Editing a nanobody against endoribonuclease YoeB

Target, endoribonuclease YoeB from the Terrabacteria group: MDWKIEFSRNVIKDAKKLKSANLDSNLKTLLEILKQNPYEPPYEKLSGNLKGYFSRRINIKHRLVYAINEETKTIRVVSVWSHYE

Starting nanobody, numbered sequentially rather than by an antibody scheme: QLQLVESGGGLVQAGGSLRLSCTASGRSYLMGWFRQGPGKEREFVASILVVYDITYYADSVKGRFTISRDNAKNTLYLQMNSLKSEDTAVYYCAKDGDDDDYINLEDEGSYAVWGKGTRVTVSS

The predicted pose of the binder on its target:
């Protein structure tokens, strides 16, 4: 059973900043996992202003931020976060 | 209004192959193929999220159809293999508009610009 995927336009517009061979490949793999089961660990539930959102690691530096709509069976990708060192 | 031009349709025997092409102008974030069979509603076939090169397929075509894009030519392709009589339809190329806050890969509503279609007939 596959869930539907939505992307915020901001995530798509920011792709130039995030584009790399590892990021594209890792993101594609992660989205296939989410389409089958968006609750498949590992993931974090976010808090505060982002309560109701989830994040998962894409690579060492990046996390995918998304929401799950059970009623429409849709995963909404809202952001990609970068970790600075 | 931007224009999409499909080509590559025709008559093919079941089990055969055909490649559709779609040339677009302007920037595209989401491109896809839809089809409408005789007496049926238009249905999703395949899509590609251009920037991430992420592809998505309807269950009925998974493993048989491959969507791809030549970024230099701004041309979308649909390679159709192992064709069945059920694949007989007018095939439409479509792309997103620039105005939506969210882009759904399978939803016709995320596609604002449509071609006129190219007919594919699969004979037994």
């Amino acid at each position: 059973m596959d869930w539907k995927i939505e992307f915020s336009r901001n995530v798509i517009k920011d792709a130039k900043k995030l584009k790399s061979a590892n990021l594209d490949s890792n993101l594609k793999t992660l989205l296939e996992i989410l389409k089958q089961n968006p609750y498949e660990p590992p993931y974090e539930k976010l808090s505060g202003n982002l309560k109701g959102y989830f994040s998962r690691r894409i690579n060492i530096k990046h996390r995918l931020v998304y929401a799950i709509n059970e009623e429409t069976k849709t995963i909404r990708v809202v952001s990609v976060w970068s970790h600075y060192e | 209004q931007l224009q999409l031009v499909e080509s590559g349709g025709g008559l093919v025997q079941a089990g055969g192959s055909l490649r559709l092409s779609c040339t677009a102008s302007g920037r595209s974030y989401l491109m896809g193929w839809f089809r409408q069979g005789p007496g049926k509603e238009r249905e999703f076939v395949a899509s590609i999220l251009v920037v991430y090169d992420i592809t998505y397929y309807a269950d009925s075509v998974k493993g048989r159809f491959t969507i791809s894009r030549d970024n230099a030519k701004n041309t979308l392709y649909l390679q159709m293999n192992s064709l069945k009589s059920e694949d007989t339809a007018v095939y439409y190329c479509a792309k997103d508009g620039d105005d939506d806050d969210y882009i759904n890969l399978e939803d016709e509503g995320s596609y604002a610009v449509w071609g006129k279609g190219t007919r594919v007939t699969v004979s037994s």

All structures here are computed models, and the binding outcomes drawn from them are predictions, not measurements.

Q: In the binder's CDR3 loop, G97 hydrogen-bonds through its backbone to target R9, which D99 grazes. Are G97E, D99Q and I103W a help, a hindrance or neither, given that I103 pairs backbones with target F7 and packs against R9 and I12?

A: Neither, really, by prediction, so the starting design remains the parent sequence. The variant cannot be placed reliably on the target, leaving its contacts unknown.

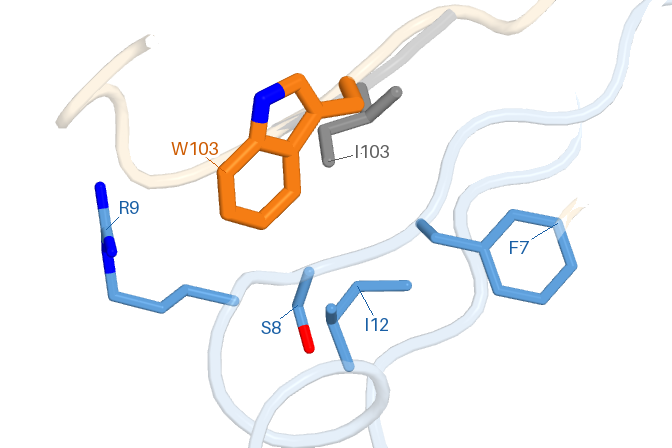
I103W near target F7, R9 and I12, with the old side chain gray, the new one orange and target residues blue. Throughout, dashed lines are the polar contacts of just the one model drawn; the text goes by what most predictions agree on, which may be fewer bonds.

Q: In the binder's CDR2 region, Y52 hydrogen-bonds to the backbone of target V11 and lies against helical V11, I12, A15 and L27. Binder Y56 rests on target K35. Do Y52A and Y56E leave binding unchanged?

A: Yes, predicted binding is about unchanged, and neither edit is kept. A52 only skims the target, while E56 forms a salt bridge with target K35 but sits near like-charged E32. The bridge may offset the lost packing.

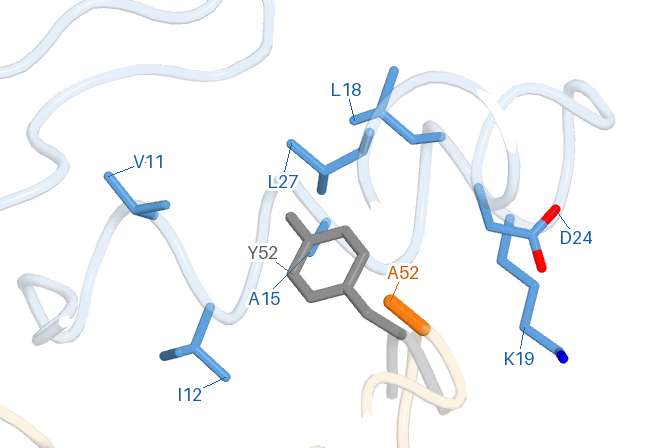
Y52A beside target V11, I12, A15 and L27.

Q: Do Y52F and Y56R, replacing those same helix-facing tyrosines, leave the target bound more firmly?

A: No, about as firmly in the prediction, and the parent sequence stands. No dependable model shows the effect of removing the hydroxyl or adding positive charge.

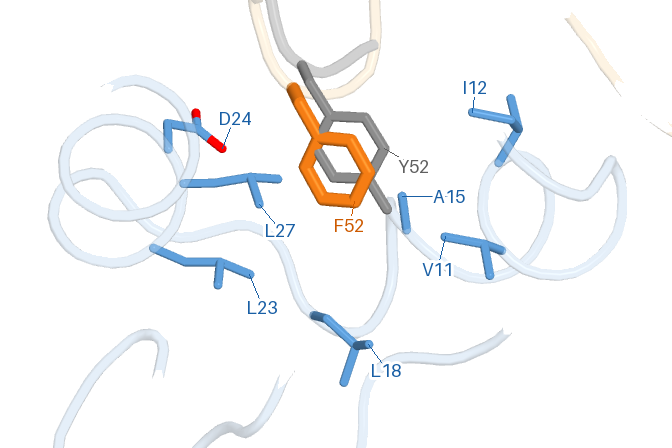
Y52F with target V11, A15 and L27.

Q: Binder Y102 touches target strand residues S8 and R76, and binder N104 touches target E6. How does the Y102V, N104P variant bind compared with the parent sequence?

A: It is predicted to bind more weakly and is dropped. Its placement is uncertain, but valine may cover too little surface, and proline may distort CDR3 where it pairs with the target's strand.

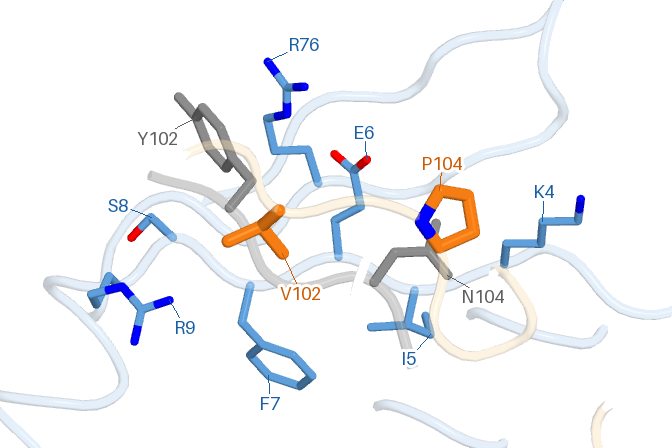
Y102V and N104P laid onto the parent sequence's pose, near target E6, S8 and R76.

Q: Binder T55 brushes target K28 and E32, while the backbone of binder G97 bonds to target R9. Do T55R and G97W reduce binding?

A: Yes, they reduce predicted binding and are discarded. No clear pose emerges. Tryptophan may be awkward to fit beside target R9, though neither edit is tested alone.

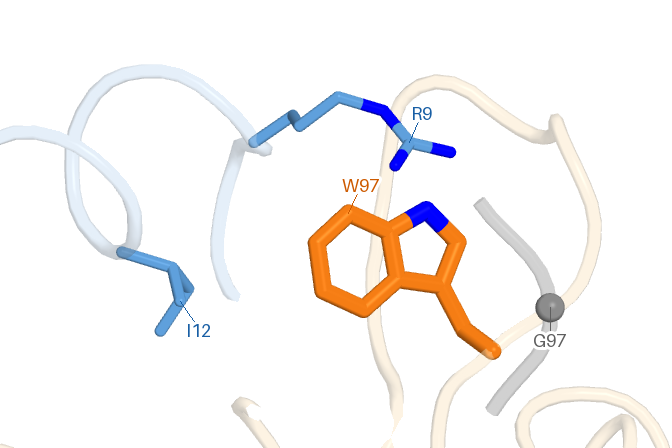
G97W next to target R9 and I12.

Q: Y29 in the binder's CDR1 covers target I12 and K13, and L49 in CDR2 meets target F7 and I12. What is the verdict on Y29T with L49D?

A: A predicted hindrance, so the parent sequence stays. The new contacts are unresolved, but burying aspartate against hydrophobic residues would plausibly be costly, and threonine offers less surface than tyrosine.

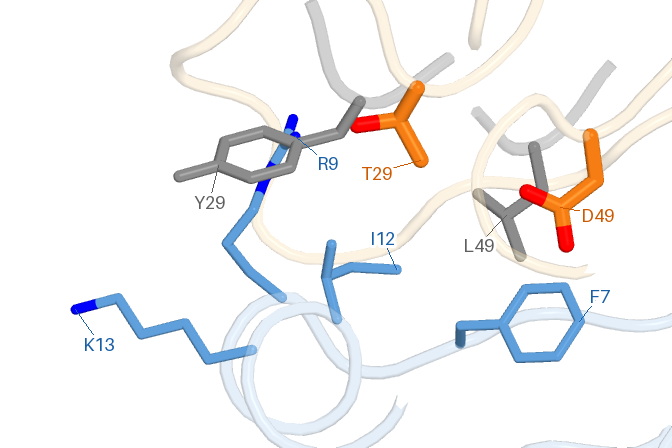
Y29T and L49D with target F7, I12 and K13.

Q: Binder D98 and D99 make only glancing contact with target R9. Do D98E and D99P leave binding unchanged?

A: No, computed binding goes down, and both are set aside. Such faint contacts do not explain the loss, and the variant has no trustworthy pose. Proline may restrict the shape of CDR3.

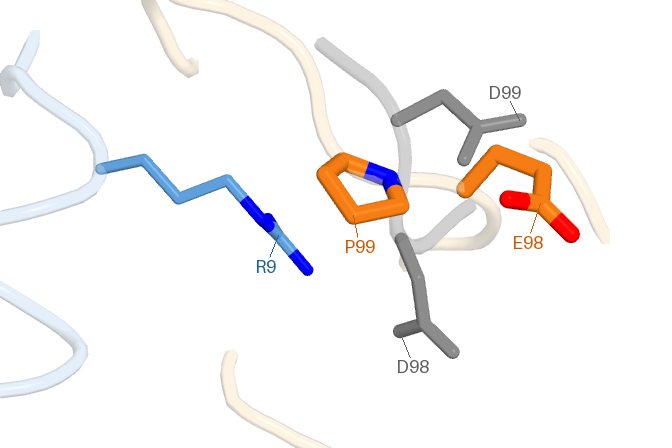
D98E and D99P near target R9.

Q: Binder Y52 lies on the target's helices, while binder D96 and D100 hold target R9 by a salt bridge and a backbone hydrogen bond, respectively. Do Y52K, D96S and D100T give a firmer hold?

A: No, the predicted hold is less firm, and the variant is dropped. Its geometry is unsettled, but likely costs are a charge on a hydrophobic patch and the removal of an acidic partner for R9.

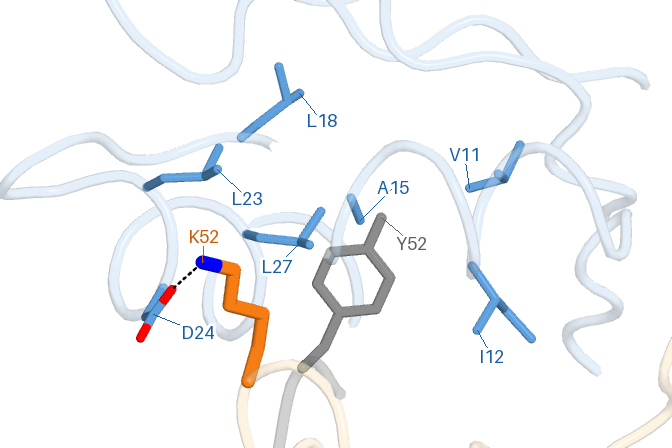
Y52K among target V11, A15 and L27.

Q: Binder D53 just reaches target K28, and binder N104 rests against target E6. How does the D53E, N104F variant compare with the parent sequence?

A: It is expected to bind more weakly and is not kept. With no reliable structure, one guess is that a bulky nonpolar ring suits the charged E6 poorly.

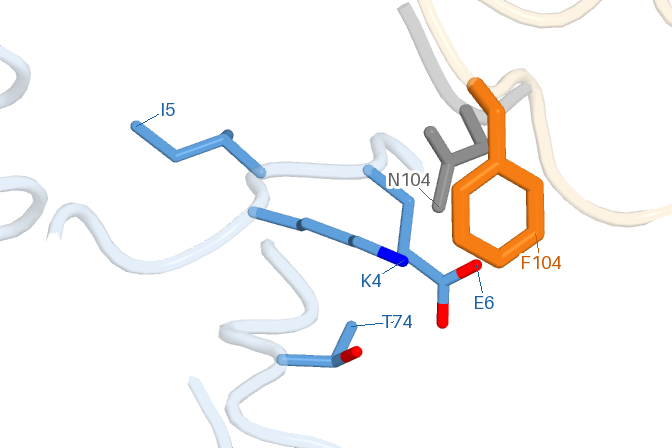
N104F beside target K4, E6 and T74.

Q: Binder D98 grazes target R9, and binder D101 shares a backbone-to-backbone hydrogen bond with it. Do D98E and D101E reduce binding?

A: No, predicted binding holds, and the parent sequence is retained. E101 keeps the bond, and E98 lightly touches target R9 and K13. Side-chain length probably matters little when the backbone makes the contact.

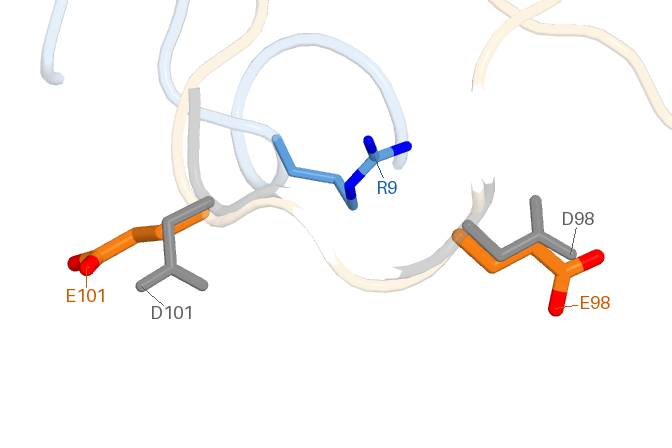
D98E and D101E around target R9.

Q: Binder I54 sits against target L27 and K28, and binder Y102 against target S8 and R76. Do I54L and Y102F help or hinder?

A: Neither, according to the prediction, so they are not adopted. Both new residues keep those contacts, suggesting that the hydroxyl at 102 is dispensable. Binder D53 now lies near like-charged target D24.

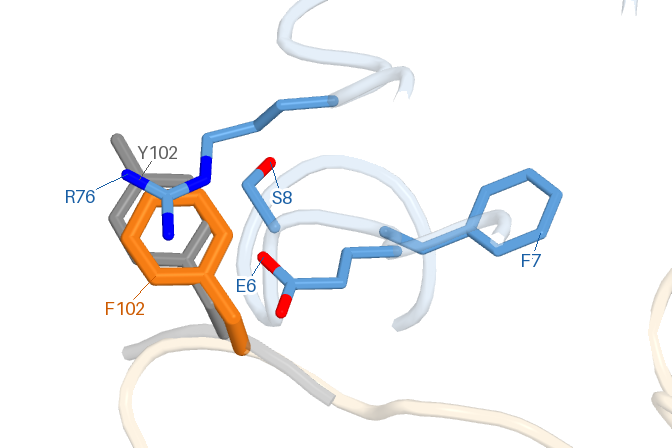
Y102F with target S8 and R76.

Q: Binder D100 bonds through its backbone to target R9. Binder I103 pairs backbones with target F7 and leans on R9 and I12. Do D100Q and I103L leave binding unchanged?

A: No, predicted binding goes up, and this variant becomes the parent sequence. Both positions keep the same partners, so the contacts do not explain the gain. Leucine may fit better, or the acidic loop may benefit from one less charge.

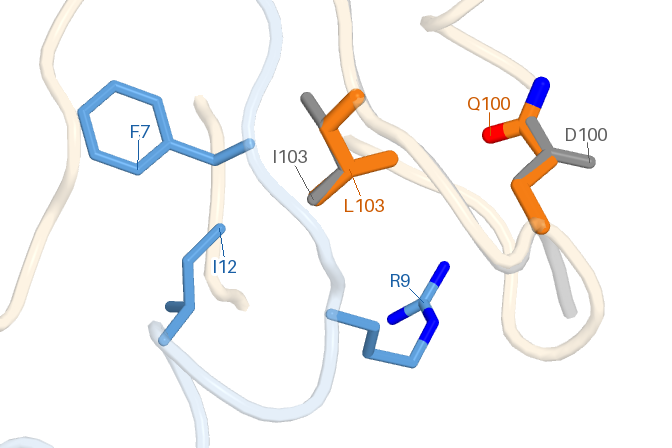
D100Q and I103L near target F7, R9 and I12.

Q: Binder Y52 still bonds to the backbone of target V11 and touches V11, A15 and L27, while binder D101 pairs backbones with target R9. Do Y52F and D101E leave the target bound more firmly?

A: Yes, more firmly in the prediction, and both carry forward. F52 gives up the hydrogen bond and contacts target F7, A15, D24 and L27. E101 keeps its bond, and binder I54 loses target L31. A plain ring may suit this largely hydrophobic patch, but each edit appeared earlier in a neutral variant, so credit is uncertain.

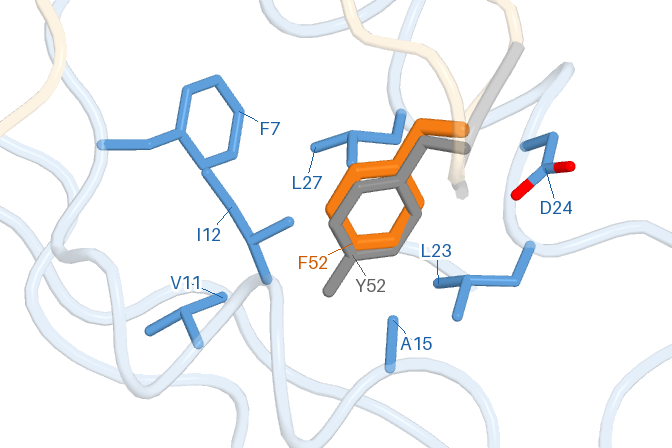
Y52F amid target F7, A15, D24 and L27.

Q: Neither D53 in the binder's CDR2 nor Y111 late in CDR3 touches the target consistently. How does the D53N, Y111F variant bind by comparison?

A: It is predicted to bind more tightly and becomes the parent sequence. Neither new residue makes a lasting contact, and binder F52 loses target D24, so contacts leave the gain unexplained. Removing a negative charge in the neighborhood of D24 might contribute.

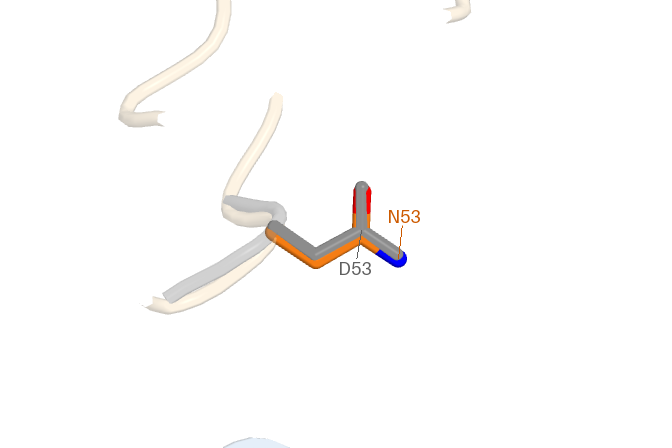
D53N, with no target residue near enough to draw.

Q: Binder L49 lies against target F7 and I12, and binder Y102 against target S8 and R76. Do L49N and Y102Q reduce binding?

A: Yes, they reduce predicted binding sharply and are discarded. No convincing pose is found. Swapping a hydrophobic side chain and a ring for polar amides probably weakens packing, echoing the earlier losses involving L49D and Y102V.

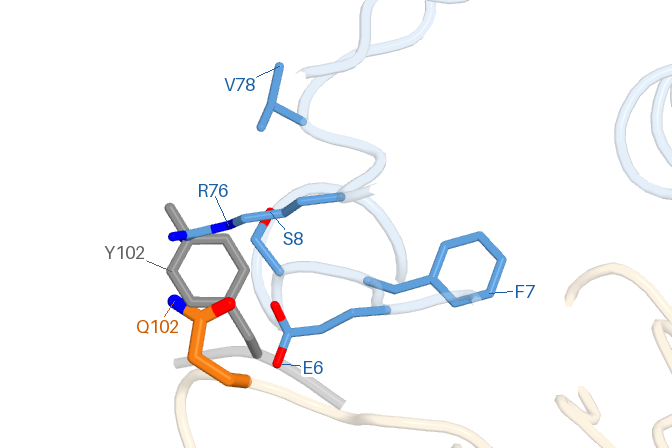
Y102Q near target E6, S8 and R76.

Q: Binder Y29 covers target I12 and K13, binder T55 brushes target K28, and the backbone of binder G97 bonds to target R9. What is the verdict on Y29D, T55K and G97R?

A: A predicted help, and all three join the parent sequence. D29 forms a salt bridge with target R9 while still touching I12. R97 keeps the backbone bond, and K55 has no stable contact. Binder Y56, Y102 and E106 gain packing against target I5, E6 and K4, respectively. The new bridge is a plausible cause, though it is not isolated.

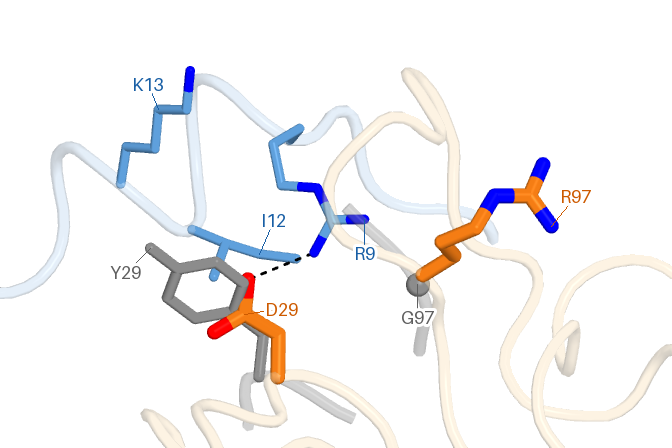
Y29D and G97R with target R9, I12 and K13.

Q: Binder V51 meets I12 and A15 on a target helix, and binder N104 touches target E6. Do V51Y and N104H leave binding unchanged?

A: No, computed binding goes down, and the parent sequence stays. Y51 additionally reaches target K16, H104 hydrogen-bonds to target E6, and binder F52 gains target I12. However, binder L49, Y56 and E106 lose packing against target I12, I5 and K4, respectively. The larger side chains may displace their neighbors.

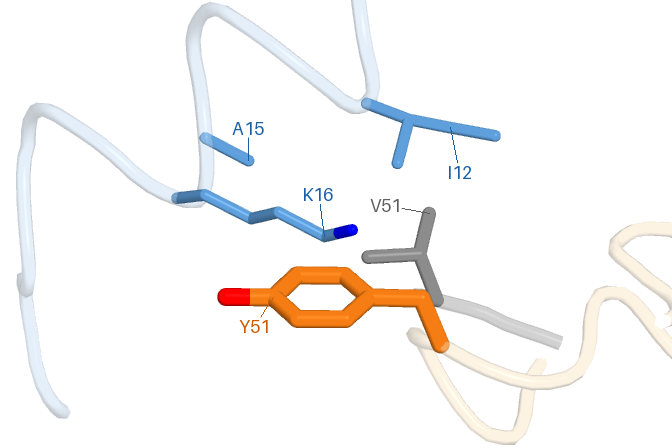
V51Y beside target I12, A15 and K16.

Q: Binder F52 nestles among target F7, V11, A15 and L27, while binder L103 pairs backbones with target F7 and touches R9 and I12. Do F52I and L103Y reduce binding?

A: Yes, predicted binding falls steeply, and neither is kept. Y103 retains those contacts, but I52 reaches only target A15 and D24. Binder D29 loses its salt bridge, and binder V51 and I54 lose target I12 and L27, respectively. New polar contacts to target K19 and D2 apparently cannot compensate. Losing one ring and adding another may shift the binder off the hydrophobic patch.

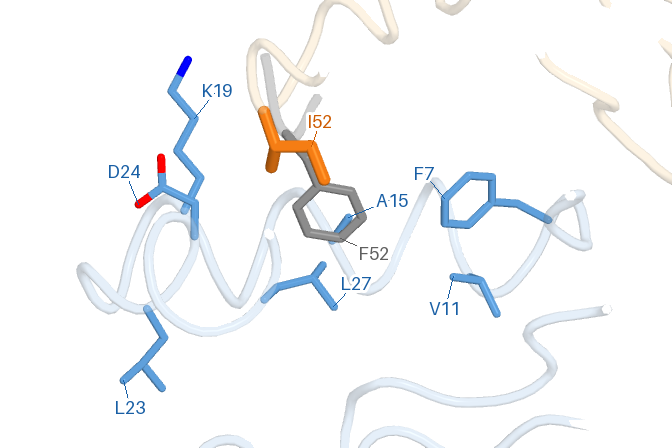
F52I with target F7, V11, A15, D24 and L27.

The best design overall carries Y29D, Y52F, D53N, T55K, G97R, D100Q, D101E, I103L and Y111F. It is predicted to bind far better than the start, with moderate confidence in its modelled interface.

Final sequence: QLQLVESGGGLVQAGGSLRLSCTASGRSDLMGWFRQGPGKEREFVASILVVFNIKYYADSVKGRFTISRDNAKNTLYLQMNSLKSEDTAVYYCAKDRDDQEYLNLEDEGSFAVWGKGTRVTVSS

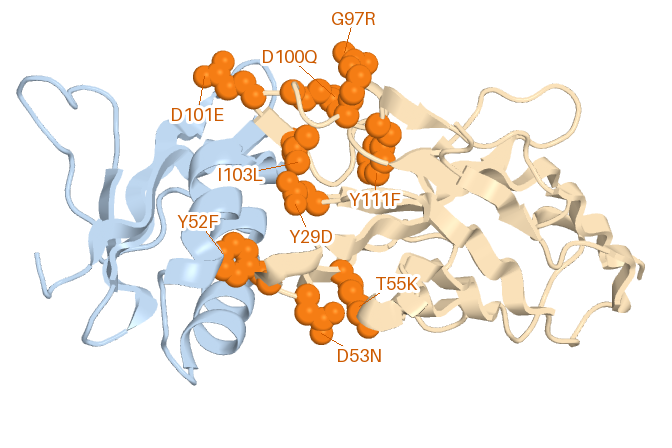
The final complex, with the target pale blue, the binder pale orange and side chains changed from the start as orange spheres.

The predictions favor a binder that surrounds target R9, with acidic side chains at binder 29 and 96 and backbone hydrogen bonds from 97, 100 and 101, where side chains have some freedom. Binder L103 and L105 pair backbones with the target strand at F7 and I5, and binder E106 forms salt bridges with target K4 and K35.

Over the hydrophobic surface of target F7, V11, I12, A15 and L27, they favor aliphatic residues at binder 49, 51, 54 and 103, and phenylalanine at 52. Binder 102 appears to want an aromatic ring against target S8 and R76, and every variant replacing binder N104 fares worse.

They disfavor variants with polar residues at binder 49, lysine or isoleucine at 52, tyrosine at 51 or 103, tryptophan at 97, or proline at 99 or 104. Since every edit is tried alongside others, these preferences for individual positions remain inferences.